The target was a PqqD family protein from unclassified Bacillota, and the sequence used may be one domain of it. The site, addressed here with a 125-residue nanobody, comprised a stretch of β-strands, neighbouring helices and the loops around them. These binding calls came from predicted structures, and neither the structures nor the outcomes were measured.

Target sequence: MMQQLTLEMVIRRKKEISAADLGMEVAMLNEENGMYYALGEVGTRIWQLIENEVSIKTIVEQLLLEYEVEKDECEKDVFAFMDKMVASKLVYISNCI

Starting nanobody: QVQLVESGGGLVQAGGSLRLACIASGRNFSKYGAAWFRQAPGKEREFVAAISRTGRITYYGESVKGRFTISRDNAKNTVYLQMNRLKPEDTAVYFCAADAVPHFLSTDENDYDFWGQGTQVTVSS

Predicted starting complex, target first:
């Protein structure tokens, strides 16, 4: 069963991911599973924000400053996106304590 | 929710061409990446091609690279697969798939939430 994400969780890129920045999009290869991925404009921005460890709360706060979106909608969209990133093994998460 | 309907399958001789279309309804398809997968009888589903929401990034399975071209027309909510130089081993049911999460494209079948019913492609020798 997938872990439910929370705002306090910290996200970090997996080092096995090769990424090519194409401007408003990112092309990605997960070398562990051999699968290719791509991120659109907002996903590319999230990928940039997690260059170093960062909480989901921080990601949401930064996106609210940069995009015209309501807080609840932004949180929902970030959680859905991060669920995909975790399930695709592009990032990993930890609790902060 | 999105409904996907494939069309354009059929019987063709080896060396021939077919053009598949995947038409989406229910959602604005232009927000999502899309992909084609195929499954021959008794085999696992195989990745064929994927296209980002803008069409700027495309991926192809090794067995079809150079022969197949994925494209999209967002005004028509349609994704296409142009299949050239068809071989008997291309015989399969071809499925269109789309992800529920915008701004995300994958070559992994497990990342796709919406699937069409499939269209049969048969390539005779």
């Amino acid at each position: 069963m997938m872990q439910q994400l929370t705002l306090e969780m910290v996200i970090r890129r997996k080092k096995e991911i090769s990424a090519a920045d194409l401007g408003m999009e990112v092309a990605m290869l997960n070398e562990e599973n051999g699968m290719y991925y791509a991120l659109g404009e907002v996903g590319t921005r999230i990928w940039q924000l997690i260059e170093n460890e960062v909480s989901i709360k921080t990601i949401v706060e930064q996106l609210l400053l940069e995009y015209e979106v309501e807080k609840d909608e932004c949180e929902k969209d970030v959680f859905a996106f991060m669920d995909k990133m975790v399930a695709s093994k592009l990032v990993y998460i930890s609790n902060c304590i | 929710q999105v409904q996907l309907v494939e069309s354009g399958g059929g019987l063709v001789q080896a060396g021939g061409s077919l053009r598949l279309a995947c038409i989406a309804s229910g959602r604005n398809f232009s927000k999502y990446g899309a992909a084609w997968f195929r499954q021959a009888p008794g085999k696992e589903r195989e990745f064929v091609a994927a296209i980002s929401r803008t069409g700027r990034i495309t991926y192809y399975g090794e067995s079809v690279k150079g022969r197949f071209t994925i494209s999209r027309d967002n005004a028509k909510n349609t994704v296409y697969l142009q299949m050239n130089r068809l071989k008997p081993e291309d015989t399969a049911v071809y499925f269109c798939a789309a992800d529920a999460v915008p701004h995300f494209l994958s070559t992994d079948e497990n990342d796709y939430d919406f699937w069409g019913q499939g269209t049969q492609v048969t390539v005779s020798s």

Residues were numbered sequentially along each chain, not by an antibody scheme. In the starting model, the nanobody's CDR2 lay by target L22 and E25, while CDR3 ran along target M35 to G40 and reached the helix bearing K84. Each mutant was built on the best design so far, called the reference, and all changed positions belong to the nanobody.

## Mutant 1

With D to T at position 108 and D to G at 113, predicted affinity was much lower than that of the starting design. Position 108 loosened its contact with target M35, and glycine could not replace the salt bridge from D113 to target K84. Either loss may have contributed.

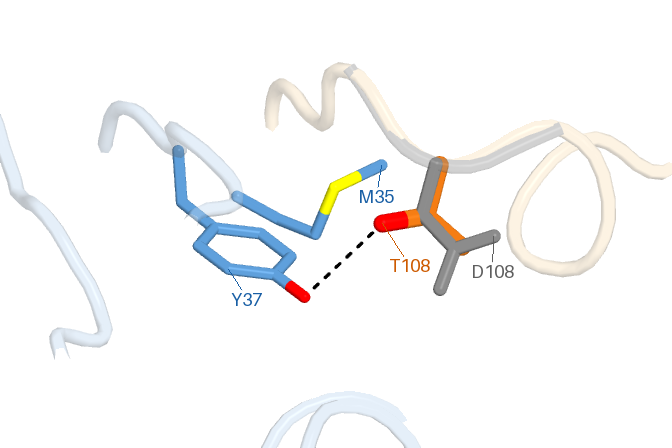
D to T at position 108 near target M35 and Y37, with the old side chain gray, the new one orange and target residues blue. Dashes in these pictures mark polar contacts in a single prediction; some don't hold up in repeat predictions, and the text doesn't count them.

## Mutant 2

The mutant with I to Y at position 57, Y to R at 59, D to Y at 99 and F to S at 104 showed greatly reduced predicted binding. It could not be placed reliably on the target. The original residues had supplied much of the nonpolar interface, notably F104 against target Y37, L39, M85 and L90, as well as a salt bridge from D99 to target K84.

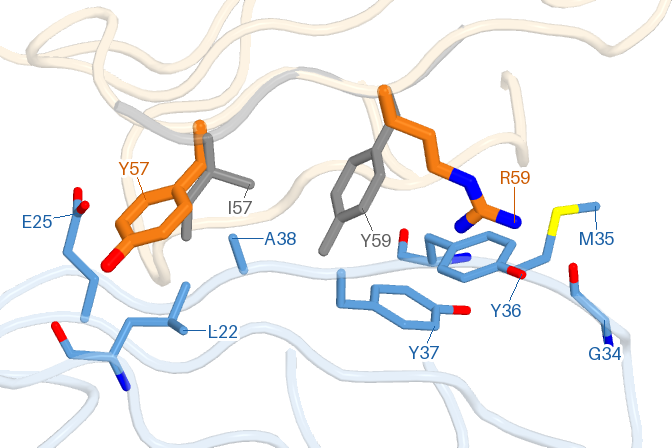
I to Y at 57 and Y to R at 59, overlaid on the earlier pose, with target L22, E25 and Y36 to A38.

## Mutant 3

When T to S at position 54 and D to S at 111 were made, binding was predicted to be better. S54 in CDR2 kept the hydrogen bond to target E25. S111 in CDR3 kept its backbone bond to target K84 but gave up the bond to target S88, so the contacts did not explain the gain. This mutant became the reference.

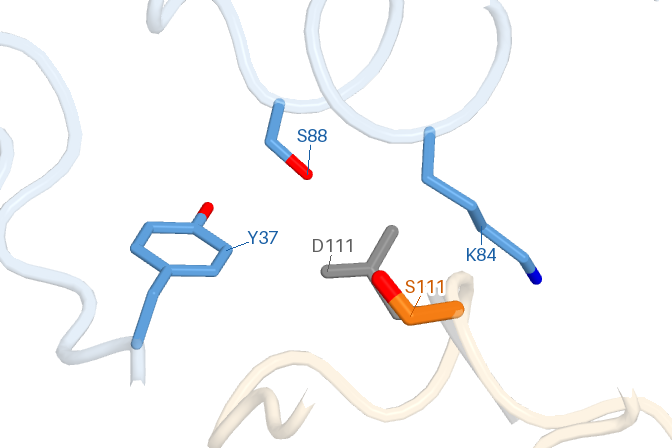
D to S at 111, with target Y37, K84 and S88.

## Mutant 4

Next, L to I at position 105 was examined. Predicted binding was sharply diminished. The residue still packed against target A38 and paired with its backbone, but nanobody H103 lost a backbone bond to target E41, and F104 lost contact with target M85. Isoleucine branches close to the main chain, which may have displaced these CDR3 neighbours.

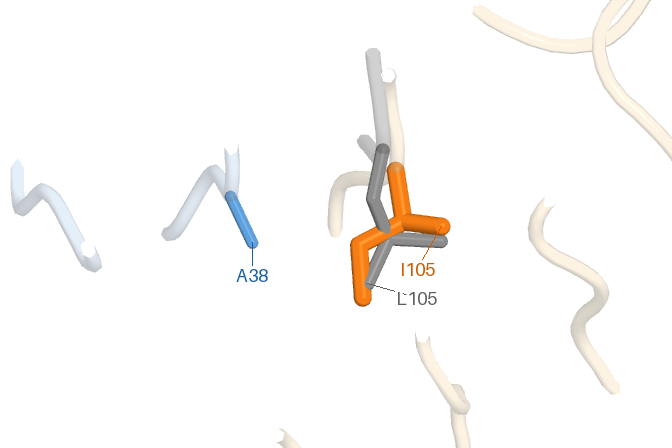
L to I at 105, with target A38.

## Mutant 5

Relative to the reference, Y to F at position 112 made the modelled interaction stronger. Neither residue touched the target consistently, so removing the hydroxyl presumably acted through the shape of CDR3. Nanobody D99 gained packing against target K84, while F104 lost target L90. The change was carried forward.

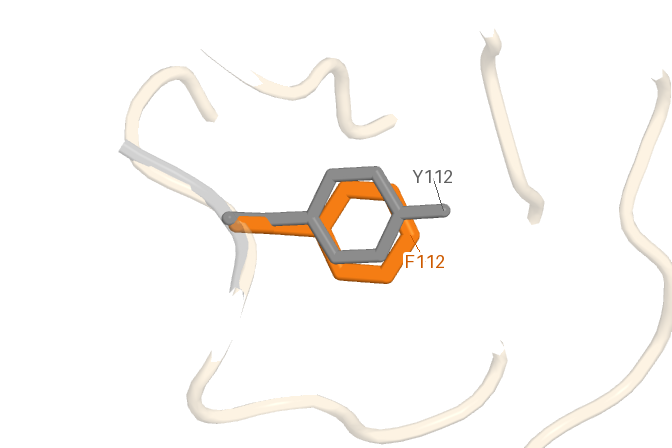
Y to F at 112, with no target residue close enough to draw.

## Mutant 6

With S to D at position 54, F to Y at 104, S to R at 111 and D to G at 113, predicted affinity was far lower. No dependable complex emerged. In the reference pose, the changes would have put an acid beside target E25, a hydroxyl among nonpolar side chains and a positive charge near target K84, while removing a salt bridge. Their effects could not be separated.

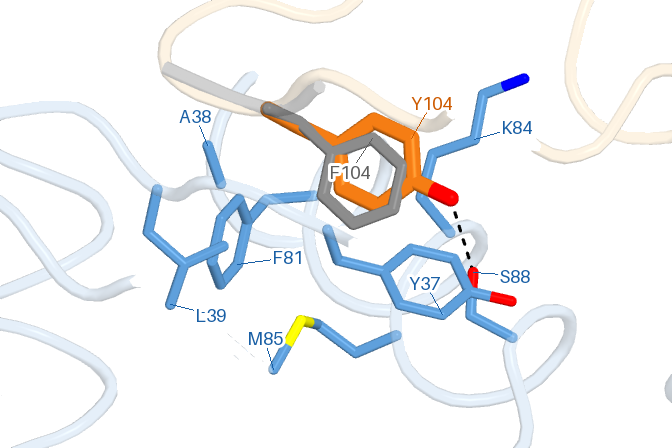
F to Y at 104, with target Y37, L39, F81, K84 and M85.

## Mutant 7

The mutant with S to D at position 111 showed reduced predicted binding. The hydrogen bond to target S88 returned, but evidently did not compensate, perhaps because a carboxylate is costly to strip of water. This single reversal suggested that S111 had contributed to the gain in mutant 3.

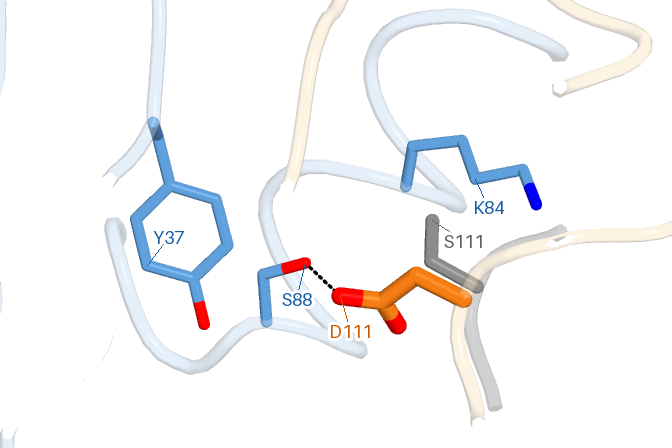
S to D at 111, with target Y37, K84 and S88.

## Mutant 8

When S to D at position 52 and L to N at 105 were made, binding was expected to be much poorer. The binding mode became uncertain. S52 had grazed target E25, which could repel an aspartate, and polar asparagine was probably a poor substitute for leucine against target A38.

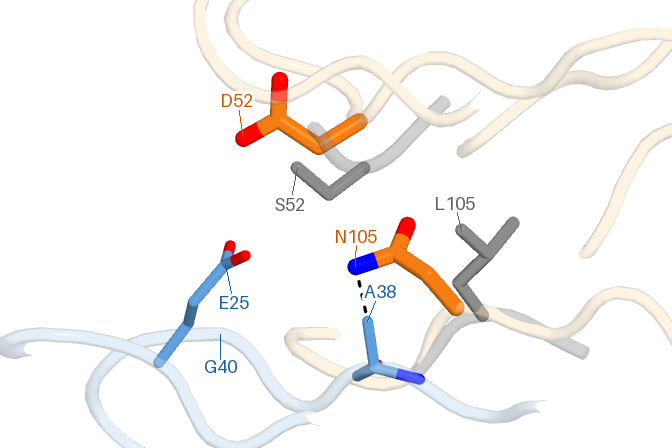
L to N at 105 and S to D at 52, with target E25, A38 and G40.

## Mutant 9

Here Y to W at position 59, F to Y at 104, L to I at 105 and T to R at 107 were examined. Predicted binding was severely diminished, and no trustworthy placement was found. All four positions had gripped the target strand from Y36 to L39, and I105 had already been costly alone.

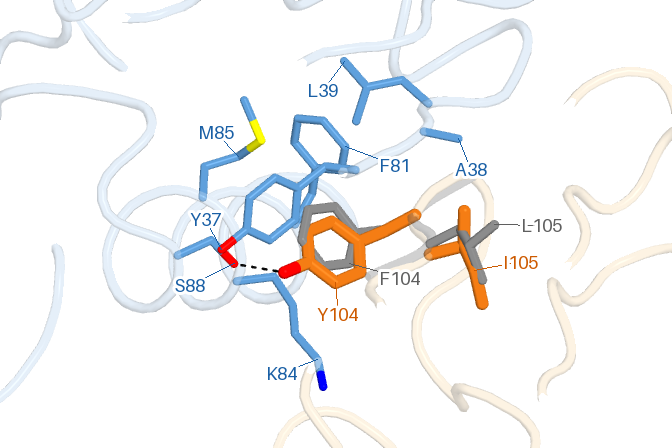
F to Y at 104 and L to I at 105, with target Y37 to L39, F81 and M85.

## Mutant 10

Relative to the reference, R to S at position 53 left the modelled interaction about as strong. This CDR2 position made no lasting target contact with either side chain, although nanobody H103 stopped packing against target E41. The reference was retained.

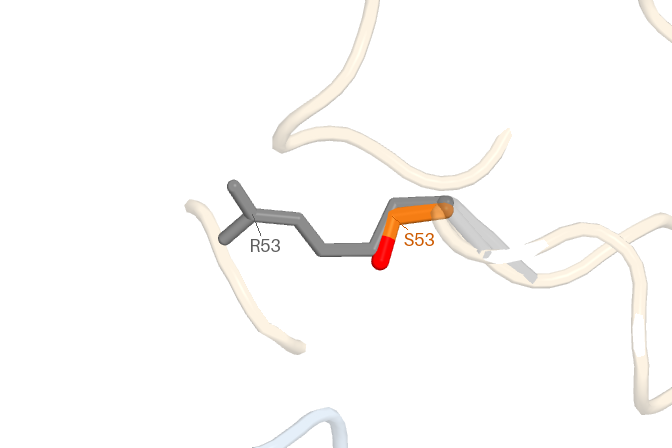
R to S at 53, with no target residue close enough to draw.

## Mutant 11

With R to S at position 53, D to I at 99, A to G at 100 and H to W at 103, predicted affinity was higher. H103 had lain along target G40 to V42. Tryptophan kept the backbone bond to target G40 and reached between the helices to target V42, I46, D77, V78 and F81.

Burying this large ring plausibly outweighed the loss of histidine's other hydrogen bonds and of the D99 salt bridge to target K84, though it was not tested alone. Positions 53 and 100 stayed off the interface. All four changes entered the reference.

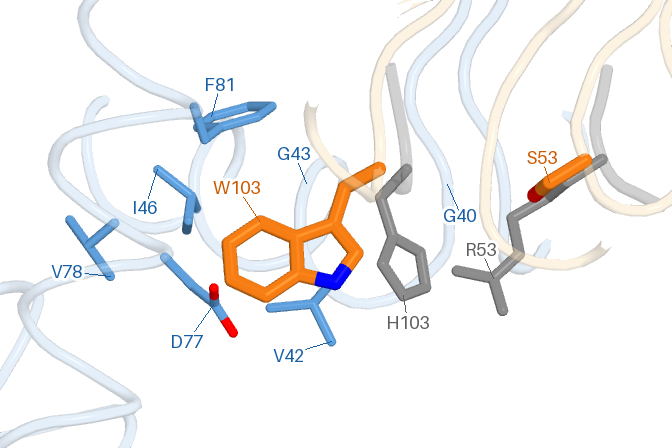
H to W at 103 and R to S at 53, with target V42, I46, D77, V78 and F81.

## Mutant 12

The mutant with Y to T at position 59 showed greatly reduced predicted binding. Tyrosine had stretched from CDR2 to pack against target Y36 and Y37 and hydrogen-bond to the Y37 backbone. Threonine, apparently too short, did neither.

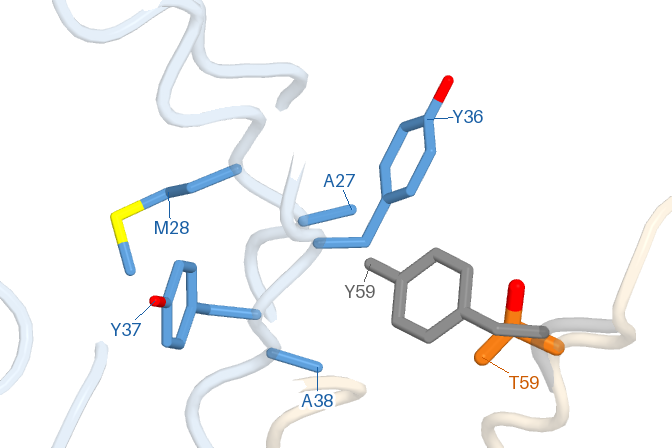
Y to T at 59, with target A27, M28 and Y36 to A38.

## Mutant 13

When T to V at position 107 was made, binding was predicted to be poorer. Valine, similar in shape, kept the main-chain pairing with target Y36 and added packing against target M35. It lacked the hydroxyl that had made a second bond to the Y36 backbone, the likely cause of the decline.

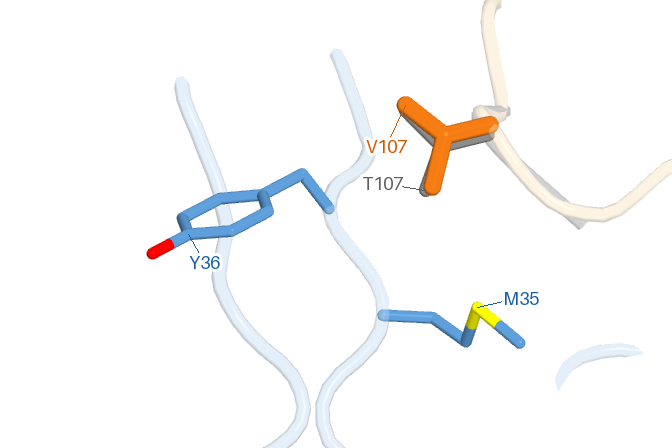
T to V at 107, with target M35 and Y36.

## Mutant 14

Here I to M at position 57, S to R at 106, D to G at 108 and S to D at 111 were examined. Predicted binding was greatly diminished. CDR3 appeared to slip by one residue, with positions 106 and 108 now pairing with target A38 and Y36. M57 left target L22, A27 and A38, and nanobody Y59 lost its contacts. New salt bridges to target E73, D77 and K84 did not make up the difference.

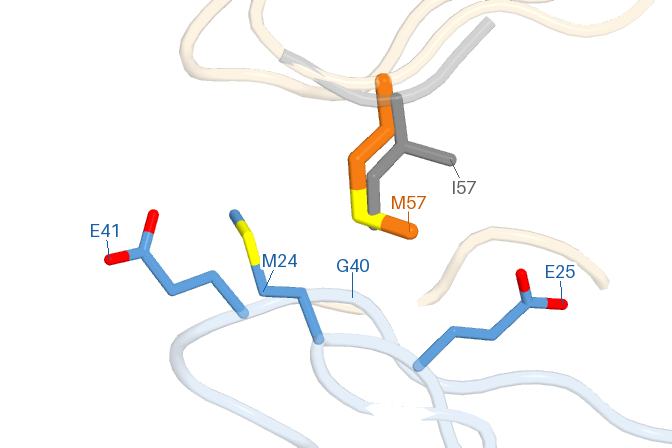
I to M at 57, with the old binder overlaid on the new pose beside target M24, E25, G40 and E41.

## Mutant 15

Relative to the reference, W to Y at position 103, F to H at 104, D to F at 108 and D to E at 113 made the modelled interaction much weaker. The nanobody found no well-defined position. Both aromatic residues facing the target helices had become more polar, a plausible cause, although the contacts with target M35 and K84 were altered too.

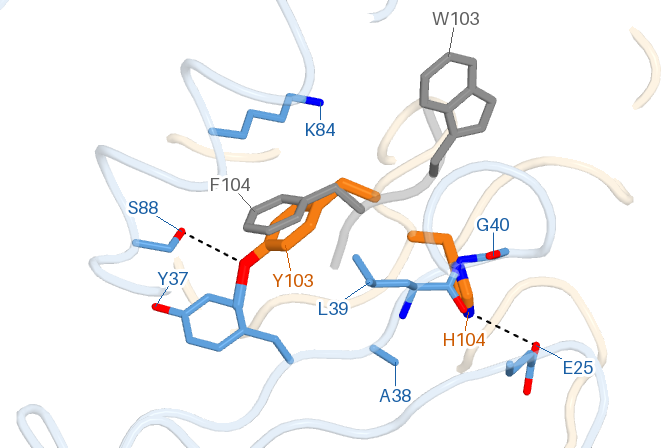
W to Y at 103 and F to H at 104, with target Y37 to G40, K84 and S88.

## Mutant 16

With W to F at position 103 and T to V at 107, predicted affinity was lower. The smaller ring lay along target G40 to V42 and no longer reached target I46, D77, V78 or F81. V107 again lacked the hydroxyl bond and had been unfavorable alone, so the cost of F103 remained unclear.

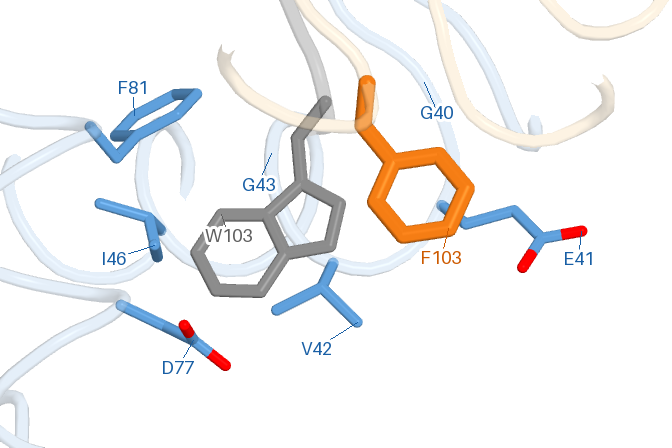
W to F at 103, with target G40 to G43, I46, D77 and F81.

## Mutant 17

The mutant with S to Y at position 54, Y to F at 59, P to F at 102 and S to K at 111 showed much reduced predicted binding. The larger side chains added contacts with target E41, D77, A87 and S88. However, F59 could not hydrogen-bond to target Y37, and nanobody W103 and F104 lost target V78 and L90, respectively. Extra peripheral bulk may have unseated the central residues.

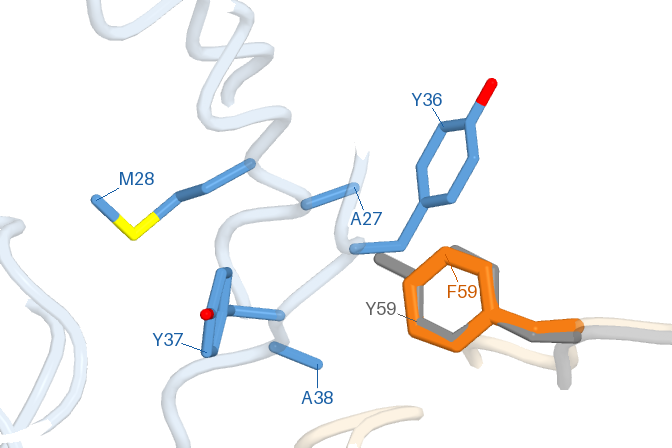
Y to F at 59, with target A27, M28 and Y36 to A38.

## Mutant 18

When V to D at position 101 and W to Y at 103 were made, binding was expected to be far poorer. D101 traded packing against target A80 for a salt bridge to target K84. Y103 touched only target G40, and nanobody F104 lost target F81, M85 and L90. The new charge pair apparently could not replace this nonpolar burial.

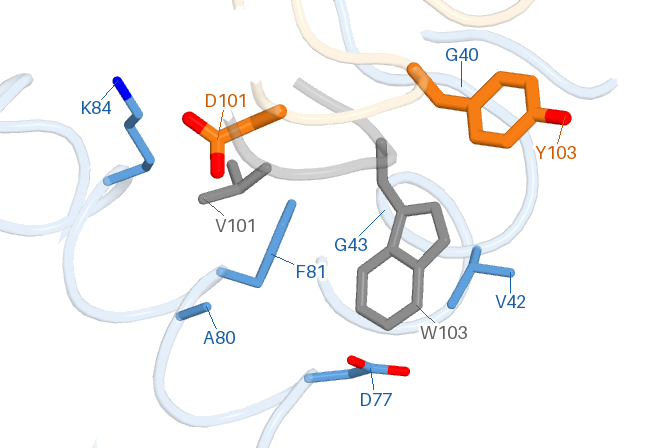
W to Y at 103 and V to D at 101, with target G40, V42, A80, F81 and K84.

## The final design

Mutant 11 was the best design overall, with a confidently modelled interface and far better predicted binding than the start. It carried S53, S54, I99, G100, W103, S111 and F112.

Final nanobody: QVQLVESGGGLVQAGGSLRLACIASGRNFSKYGAAWFRQAPGKEREFVAAISSSGRITYYGESVKGRFTISRDNAKNTVYLQMNRLKPEDTAVYFCAAIGVPWFLSTDENSFDFWGQGTQVTVSS

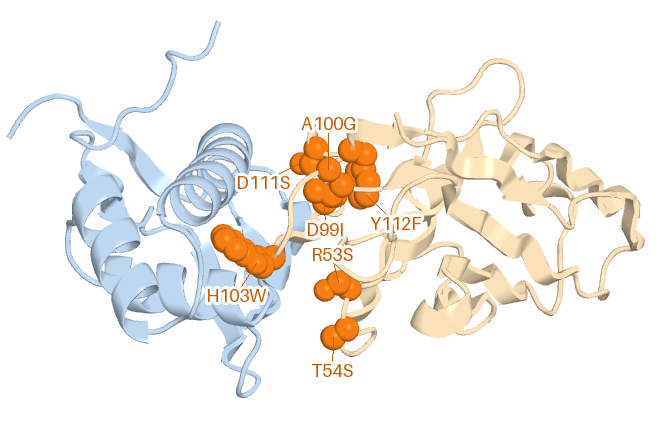
The final complex, with the target pale blue, the nanobody pale orange and side chains that differ from the start as orange spheres.

The predictions favored a CDR3 whose backbone paired with target Y36, A38 and G40, with leucine at 105 and threonine's hydroxyl at 107. They also favored tryptophan at 103 between the target helices and phenylalanine at 104 against target L39, F81, M85 and L90, although these two were only changed alongside others. In CDR2, tyrosine at 59 offered the reach and hydroxyl to engage target Y37, supported by nonpolar I57 and by S54 bonded to target E25. Near target K84, the best design used V101, a small neutral residue at 111 and an acid at 113, with phenylalanine at 112 helping indirectly.

The predictions disfavored isoleucine at 105, a short side chain at 59, valine at 107 and aspartate at 111. Combinations that made positions 103 or 104 more polar, or that gained peripheral contacts and salt bridges at the expense of central packing, also fared poorly.